# Shaping a minibinder for FlgD

Our target is the basal-body rod modification protein FlgD from Thermotogales.

Target sequence: MIYDMSGIYLSSLTGIRNNSSSSSNSLDKEAFLRLLLQELEMQDPLEPMETKDMISQLSQLTSLEQITNLTSAVKDFVEAQTSVSPAQLASLIGKYVVVRNNTVNLVGGQSDSIIFNVDEDAHVVVQILDENGKLVRTEDLGTVQVGVHAWQWDGRDDNGISVEDGSYTYRVYKLTSSGLEEIGGMEGGVVEAVQIKDGKGFVLVNGSLYPVDSILEISQEGDA

Starting binder: LRFRPTPDGQPLIGRDPNPPPGLPPLFALFYLDDDGTPVFQLVRARTEREARRLLERARRASQ

Here is the predicted structure of the unmutated complex.
Amino acid sequence: MIYDMSGIYLSSLTGIRNNSSSSSNSLDKEAFLRLLLQELEMQDPLEPMETKDMISQLSQLTSLEQITNLTSAVKDFVEAQTSVSPAQLASLIGKYVVVRNNTVNLVGGQSDSIIFNVDEDAHVVVQILDENGKLVRTEDLGTVQVGVHAWQWDGRDDNGISVEDGSYTYRVYKLTSSGLEEIGGMEGGVVEAVQIKDGKGFVLVNGSLYPVDSILEISQEGDA
Amino acid sequence: LRFRPTPDGQPLIGRDPNPPPGLPPLFALFYLDDDGTPVFQLVRARTEREARRLLERARRASQ
Repeated sequence: MIYDMSGIYLSSLTGIRNNSSSSSNSLDKEAFLRLLLQELEMQDPLEPMETKDMISQLSQLTSLEQITNLTSAVKDFVEAQTSVSPAQLASLIGKYVVVRNNTVNLVGGQSDSIIFNVDEDAHVVVQILDENGKLVRTEDLGTVQVGVHAWQWDGRDDNGISVEDGSYTYRVYKLTSSGLEEIGGMEGGVVEAVQIKDGKGFVLVNGSLYPVDSILEISQEGDA
Repeated sequence: LRFRPTPDGQPLIGRDPNPPPGLPPLFALFYLDDDGTPVFQLVRARTEREARRLLERARRASQ
């Protein structure tokens, strides 16, 4: 497990906005989405879903702008399957993942730990940048042993002055004889949800969305 | 999977009526974000209330 040092946190909606009338639009949407999810959950990962059948069923949902928008969104979703399988994404829910990360939040002068891995003993340097890409802090961690490490930024710049709360970018480097080699940071946690947007898959981990392409490791047992 | 329609761009939510044994039900949520981009989200939750709460966390995370 690359990520064993994280903090543990812990701790409504109402569906009141139902359409009060029984409309064919509502029934058609419900039936379509039900069939879509049943197909996604039962689909063999090696045999992709038949797009033609879905489009044929959608073509019978006419007359409303919401139906047209839904049809277009479903077409975009199905086309995204060539990049990411929704069934495979759903299988990530509840699993523990490690993702590439380069942001840290400062809240009340406290930051989350910056977590990184080195595959050999290495001299590590961390840089913190603001939203404009301006260097705020450089921290020389010295030589660290192989393995996973965590460093918590104190929210102060290179002059020791506290900076405003917010989101900051960080970079983790290994210092070599030829200069700085970026190794990057990481974040670990249980996948709480998955999302498909603009033909790309995302996982929700510790309250943040990460692209599936940023996943470095998947574990079979999560803290779910 | 069951859905309850909502007016005016509220998420469409559906629930798998037959979840695999040992797993919480799968919920599908479909909505348009502030830019009009379609978003499809899957979550496992014990109740629709929990699923909507997880949706709100994901929507905030995308801001």

Every structure and outcome here is a prediction, with no experiment behind it.

## Round 1: Leu1 and Tyr31

We begin with tyrosine in place of the binder's Leu1 and asparagine in place of Tyr31. The variant ranks lower, so the start remains our parent. Leu1 has no stable partner, and Tyr1 only grazes target Leu37, Leu40 and Glu41. As the binder shifts, position 31 swaps a faint contact with target Gln195 for one with Leu70. Such marginal contacts hardly explain the decline.

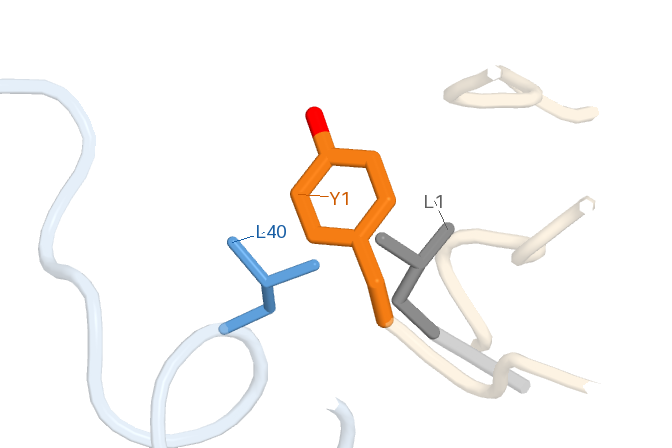
Tyrosine (orange) in place of Leu1 (gray) near target Leu40 (blue), with the old binder overlaid on the new pose. Throughout, dashed lines are the polar contacts of just the one model drawn; some don't hold up in repeat predictions, and the text doesn't count them.

## Round 2: Phe3 and Val39

Next come isoleucine in place of Phe3 and aspartate in place of Val39. The calculation strongly disfavors the pair and finds no reliable placement. In the parent, loop residue Phe3 rests on target Leu33, while Val39, in the third strand, lies against target Gln195 and Lys197. Either losing the ring or partly burying a charge could be responsible.

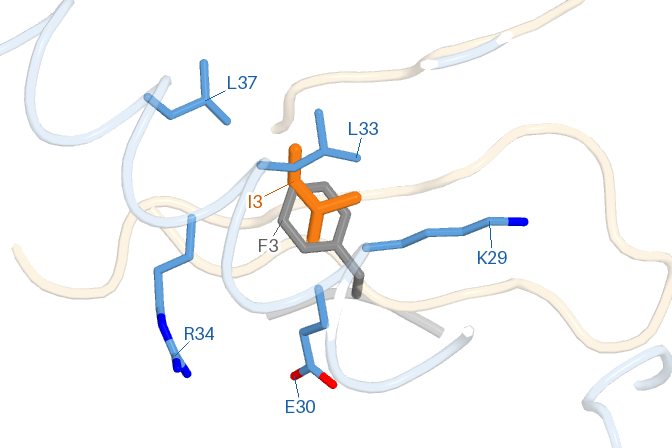
Isoleucine in place of Phe3 near target Leu33 and Leu37, overlaid on the parent's pose.

## Round 3: Leu1 and Ala58

With methionine in place of Leu1 and valine in place of Ala58, the ranking barely moves, and we keep the parent. Position 1 still has no lasting contact. On the helix, Val58 presses against target Leu204, which alanine only brushes. The binder shifts, gaining contacts elsewhere but parting its Ala61 from target Leu209, so the effects may cancel.

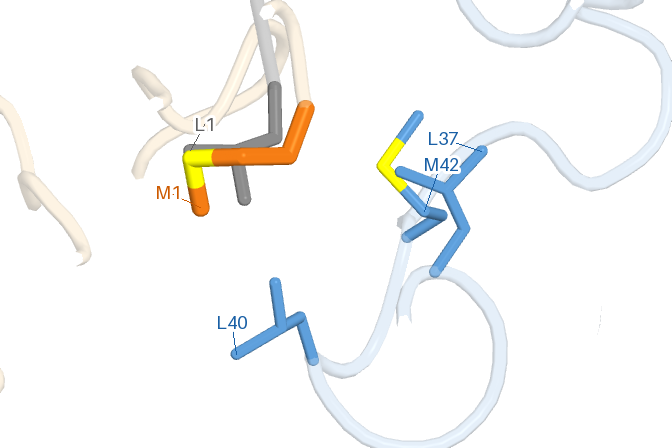
Methionine in place of Leu1 near target Leu37, Leu40 and Met42, with the old binder overlaid on the new pose.

## Round 4: Phe40

Now take aspartate in place of Phe40. This is predicted to diminish binding, and we leave it behind. Phe40, in the third strand, nestles against target Phe77 and Ile196 and shares a backbone hydrogen bond with the latter. With aspartate, no convincing complex forms, probably because a small, charged group sheds water at great cost among hydrophobic neighbors.

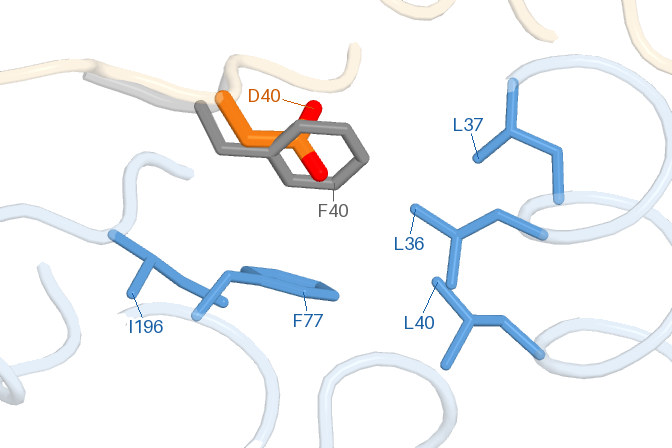
Aspartate in place of Phe40 near target Phe77 and Ile196, overlaid on the parent's pose.

## Round 5: Pro38, Val39 and Arg49

Here we have glutamate in place of Pro38, leucine in place of Val39 and tyrosine in place of Arg49. The variant ranks far lower, and its placement is uncertain. Pro38 normally meets target Ala73, and Val39 meets Gln195 and Lys197, whereas helix residue Arg49 has no regular partner. The strand mutations are therefore the likelier causes, though we cannot separate the three.

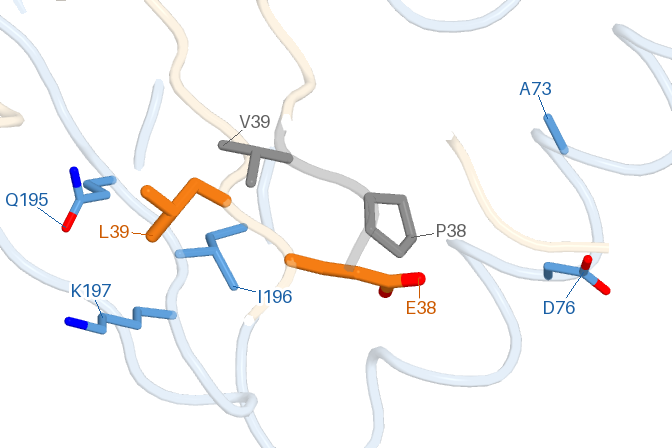
Glutamate in place of Pro38 and leucine in place of Val39, with target Ala73, Gln195 and Lys197.

## Round 6: Arg52

What about isoleucine in place of Arg52? Predicted binding is essentially unchanged, and the parent stays. Although the pose moves, neither side chain at this helix position consistently reaches the target, which may be why removing a charge matters so little.

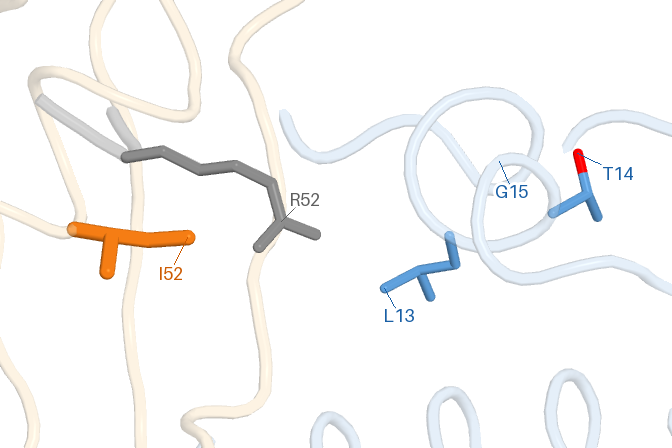
Isoleucine in place of Arg52, with target Leu13, Thr14 and Gly15.

## Round 7: Phe40

We return to the third strand with leucine in place of Phe40. This variant is expected to be a stronger binder and becomes the parent. Leucine preserves the contacts with target Phe77 and Ile196, backbone bond included, and also reaches Phe32. The binder resettles, bringing its Leu32 against target Leu70 and its Leu42 against Pro86. Recalling aspartate, we can infer that the site prefers a hydrophobic group, and that leucine fits more easily than a rigid ring.

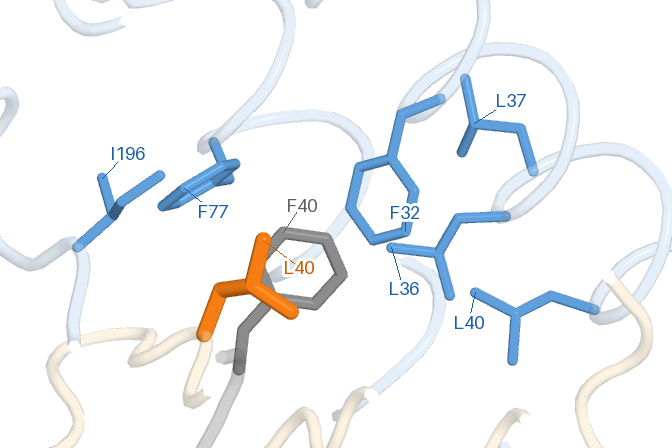
Leucine in place of Phe40, with target Phe32, Phe77 and Ile196.

## Round 8: Asp16 and Ala58

Now we combine tyrosine in place of Asp16 with valine in place of Ala58. The pair is predicted to boost binding, and both carry forward. In the first strand, Tyr16 touches and hydrogen-bonds to target Asp44, where aspartate has no steady partner. Val58 firms up alanine's faint contacts with target Leu204 and Leu209. Valine brings no evident gain in round 3, but that parent differs, so neither mutation gets sole credit.

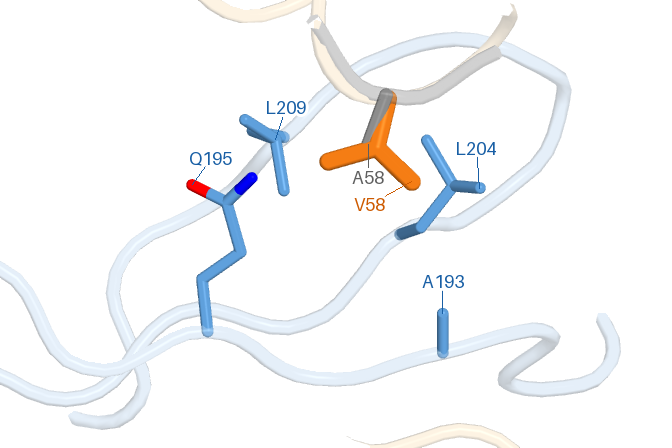
Valine in place of Ala58, with target Gln195, Leu204 and Leu209.

## Round 9: Arg2, Arg4 and Gln41

Consider aspartate in place of Arg2, histidine in place of Arg4 and valine in place of Gln41. Together they rank higher, giving us a new parent. The loop actually surrenders Arg2's salt bridge to target Asp53 and Arg4's contact with Gln57. In the third strand, Val41 retains target Gln195 but lets go of Ala193.

Look elsewhere, though. In the shifted pose, binder Ile13 makes a backbone hydrogen bond to target Gln57, and binder Arg15 gains both a backbone bond and a salt bridge with Glu50. These links plausibly outweigh the losses.

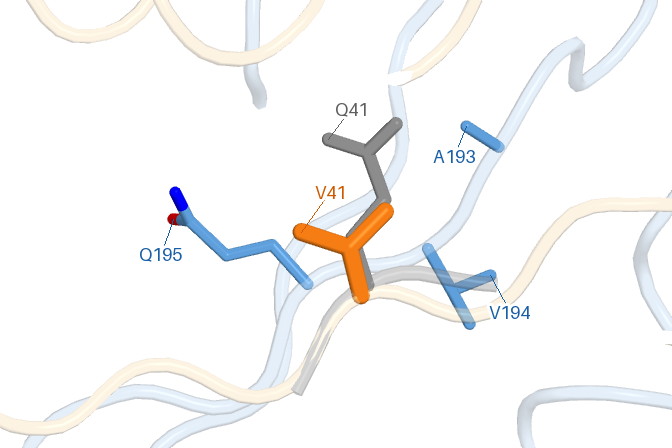
Valine in place of Gln41, with target Ala193, Val194 and Gln195.

## Round 10: Arg15, Asn18 and Arg44

This round brings phenylalanine in place of Arg15, leucine in place of Asn18 and isoleucine in place of Arg44. The result is expected to be a much weaker binder and is dropped. Position 15 loses both links to target Glu50, loop position 18 loses a glancing contact with Glu47, and binder Ile13 no longer bonds to Gln57. Since Ile44 still meets target Ile93, suspicion falls on the loosened first strand.

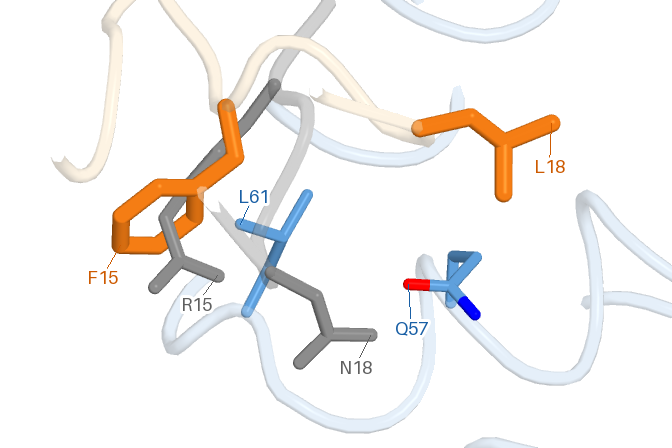
Phenylalanine in place of Arg15 and leucine in place of Asn18, with target Gln57 and Leu61 and the old binder overlaid on the new pose.

## Round 11: Phe30 and Leu32

In the second strand, we try aspartate in place of Phe30 and valine in place of Leu32. This ranks far below the parent. Phe30 lies against target Leu36, Val74 and Phe77, but Asp30 merely skims Lys29, Leu33 and Leu70 in a different pose. The shorter Val32 loses target Ala73. Stripping hydrophobic bulk from the face that meets these helices probably removes an anchor.

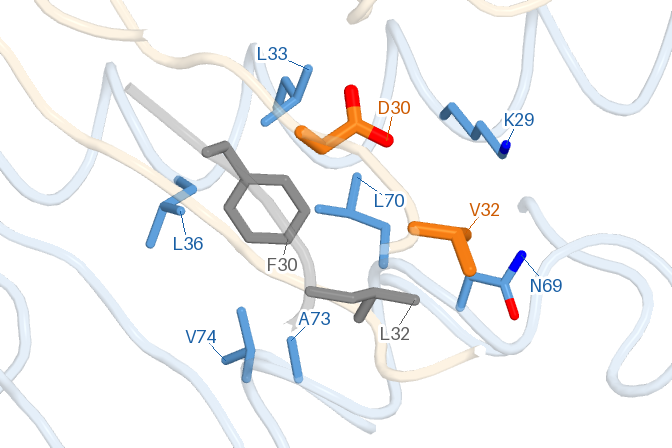
Aspartate in place of Phe30 and valine in place of Leu32, with target Leu36, Leu70, Ala73 and Val74.

## Round 12: Arg57

Isoleucine in place of Arg57 comes out about level and is not retained. The helix exchanges a salt bridge to target Glu192 for hydrophobic contact with Leu204, apparently an even trade.

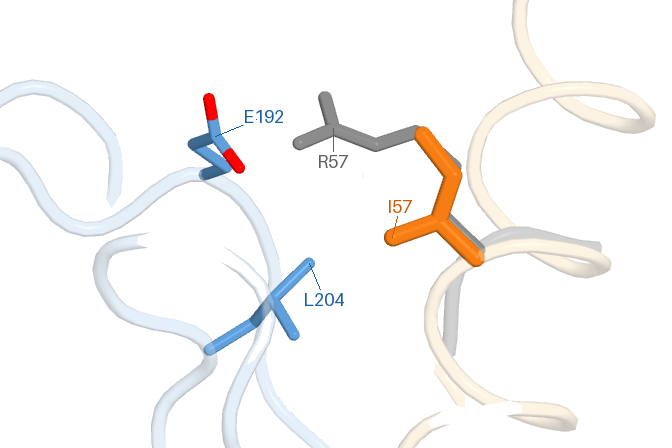
Isoleucine in place of Arg57, with target Glu192 and Leu204.

## Round 13: Leu40, Val41 and Val58

Next, the binder takes tyrosine in place of Leu40, serine in place of Val41 and serine in place of Val58. The set is predicted to diminish binding sharply, so the parent stands. Tyr40 keeps target Phe77 and Ile196 but trades the target's own Leu40 for Pro86. Ser41 hydrogen-bonds to the backbone of target Val194 instead of leaning on Gln195, and Ser58 scarcely reaches Gln195 or Leu209. New hydrogen bonding seems a poor substitute for the lost packing, though no mutation is tested alone.

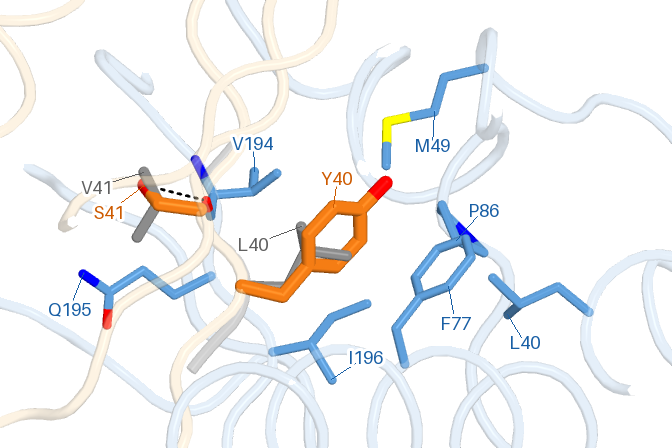
Tyrosine in place of Leu40 and serine in place of Val41, with target Phe77, Pro86, Val194 and Ile196.

## Round 14: Ile13 and Arg15

With leucine in place of Ile13 and lysine in place of Arg15, the calculation shows no real preference, and we keep the parent. The backbone hydrogen bonds to target Gln57 and Glu50 survive, while the salt bridge disappears. Set beside round 10, this suggests that the backbone links matter more than the charge pair.

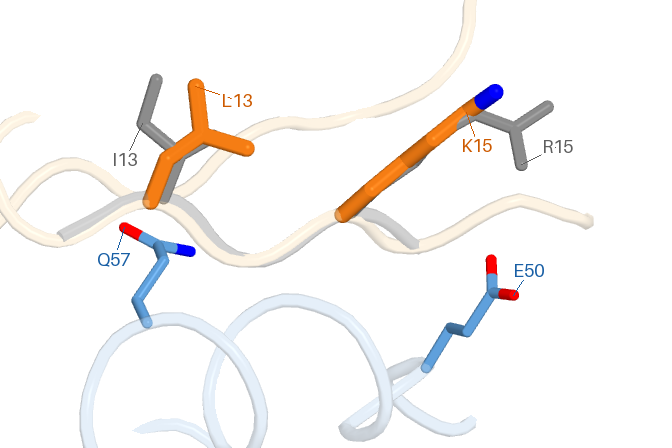
Leucine in place of Ile13 and lysine in place of Arg15, with target Glu50 and Gln57.

## Round 15: Tyr16

Aspartate in place of Tyr16 ranks about the same, leaving the parent as it is. By now, Tyr16 bonds to the backbone of target Leu40 and touches Met42 and Met49. Aspartate keeps only Met49, but binder Pro17 and Ala28 pick up Met49 and Met42 respectively, perhaps compensating. In this background, tyrosine looks dispensable.

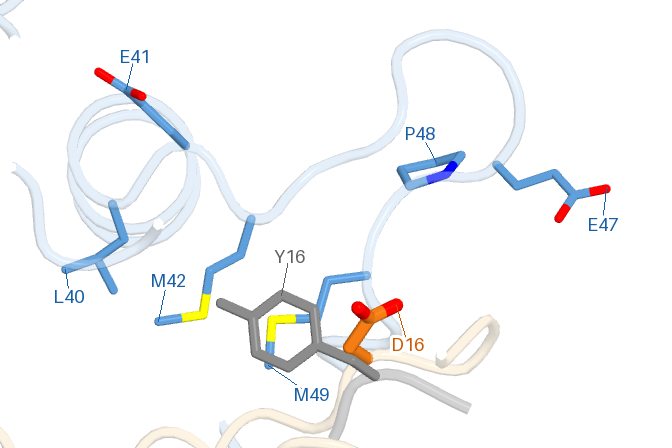
Aspartate in place of Tyr16, with target Leu40, Met42 and Met49.

## Round 16: Leu1, Pro5 and Tyr16

Now take methionine in place of Leu1, leucine in place of Pro5 and aspartate in place of Tyr16. Predicted binding holds roughly steady, and none is adopted. Met1 stays unengaged. Loop residue Leu5 settles on target Leu70, where proline only grazes Leu61, while Asp16 retains just a trace of tyrosine's contact with Met49. Gains and losses may again balance.

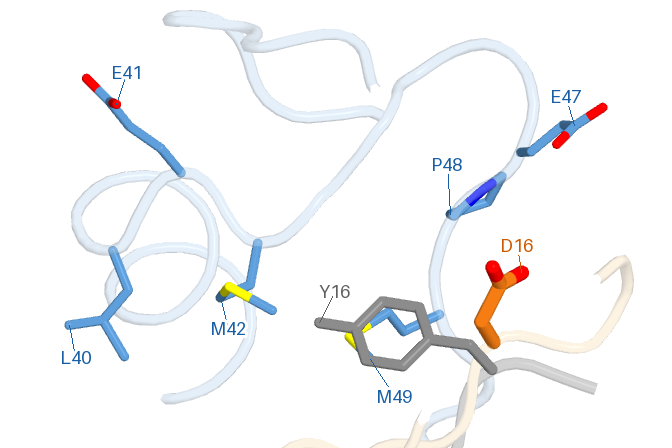
Aspartate in place of Tyr16, shown with target Met42, Pro48 and Met49.

## The best design and what FlgD wants

The design from round 9 is our overall best, ranking far above the start. It carries Asp2, His4, Tyr16, Leu40, Val41 and Val58.

Its sequence: LDFHPTPDGQPLIGRYPNPPPGLPPLFALFYLDDDGTPVLVLVRARTEREARRLLERVRRASQ

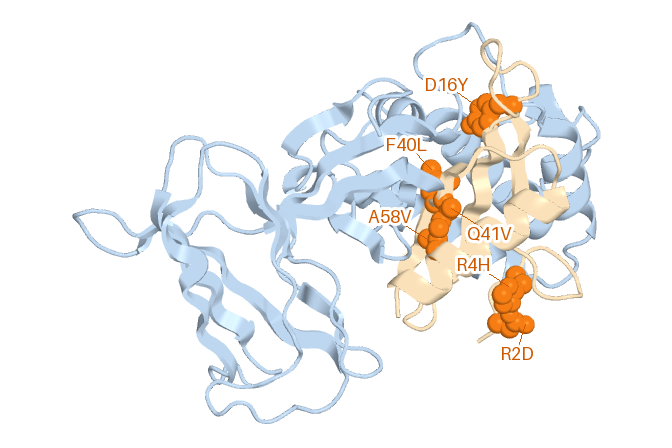
The whole complex, with the target pale blue, the binder pale orange and side chains that differ from the start as orange spheres.

The predictions favor a third strand that pairs with the target's strand, through backbone bonds from binder Leu40 to Ile196 and from binder Leu42 to Val194. Around that pairing they favor hydrophobic side chains. Leucine is the best residue tried at position 40, and binder Phe30, Leu12, Leu32 and Pro38 cover the target's helices. Valines at 39, 41 and 58 gather around target Gln195, though their support comes from combined mutations.

At binder positions 13 and 15, backbone bonds to target Gln57 and Glu50 appear worth preserving. The salt bridges from Arg15 and Arg57 seem replaceable, and positions 16 and 52 tolerate the changes tried.

The calculation disfavors aspartate at binder position 40, along with combinations that put acids at 30, 38 or 39, serines at 41 and 58, or phenylalanine at 15. Its preferred binder keeps the backbone bonds intact and surrounds them with snug, nonpolar side chains.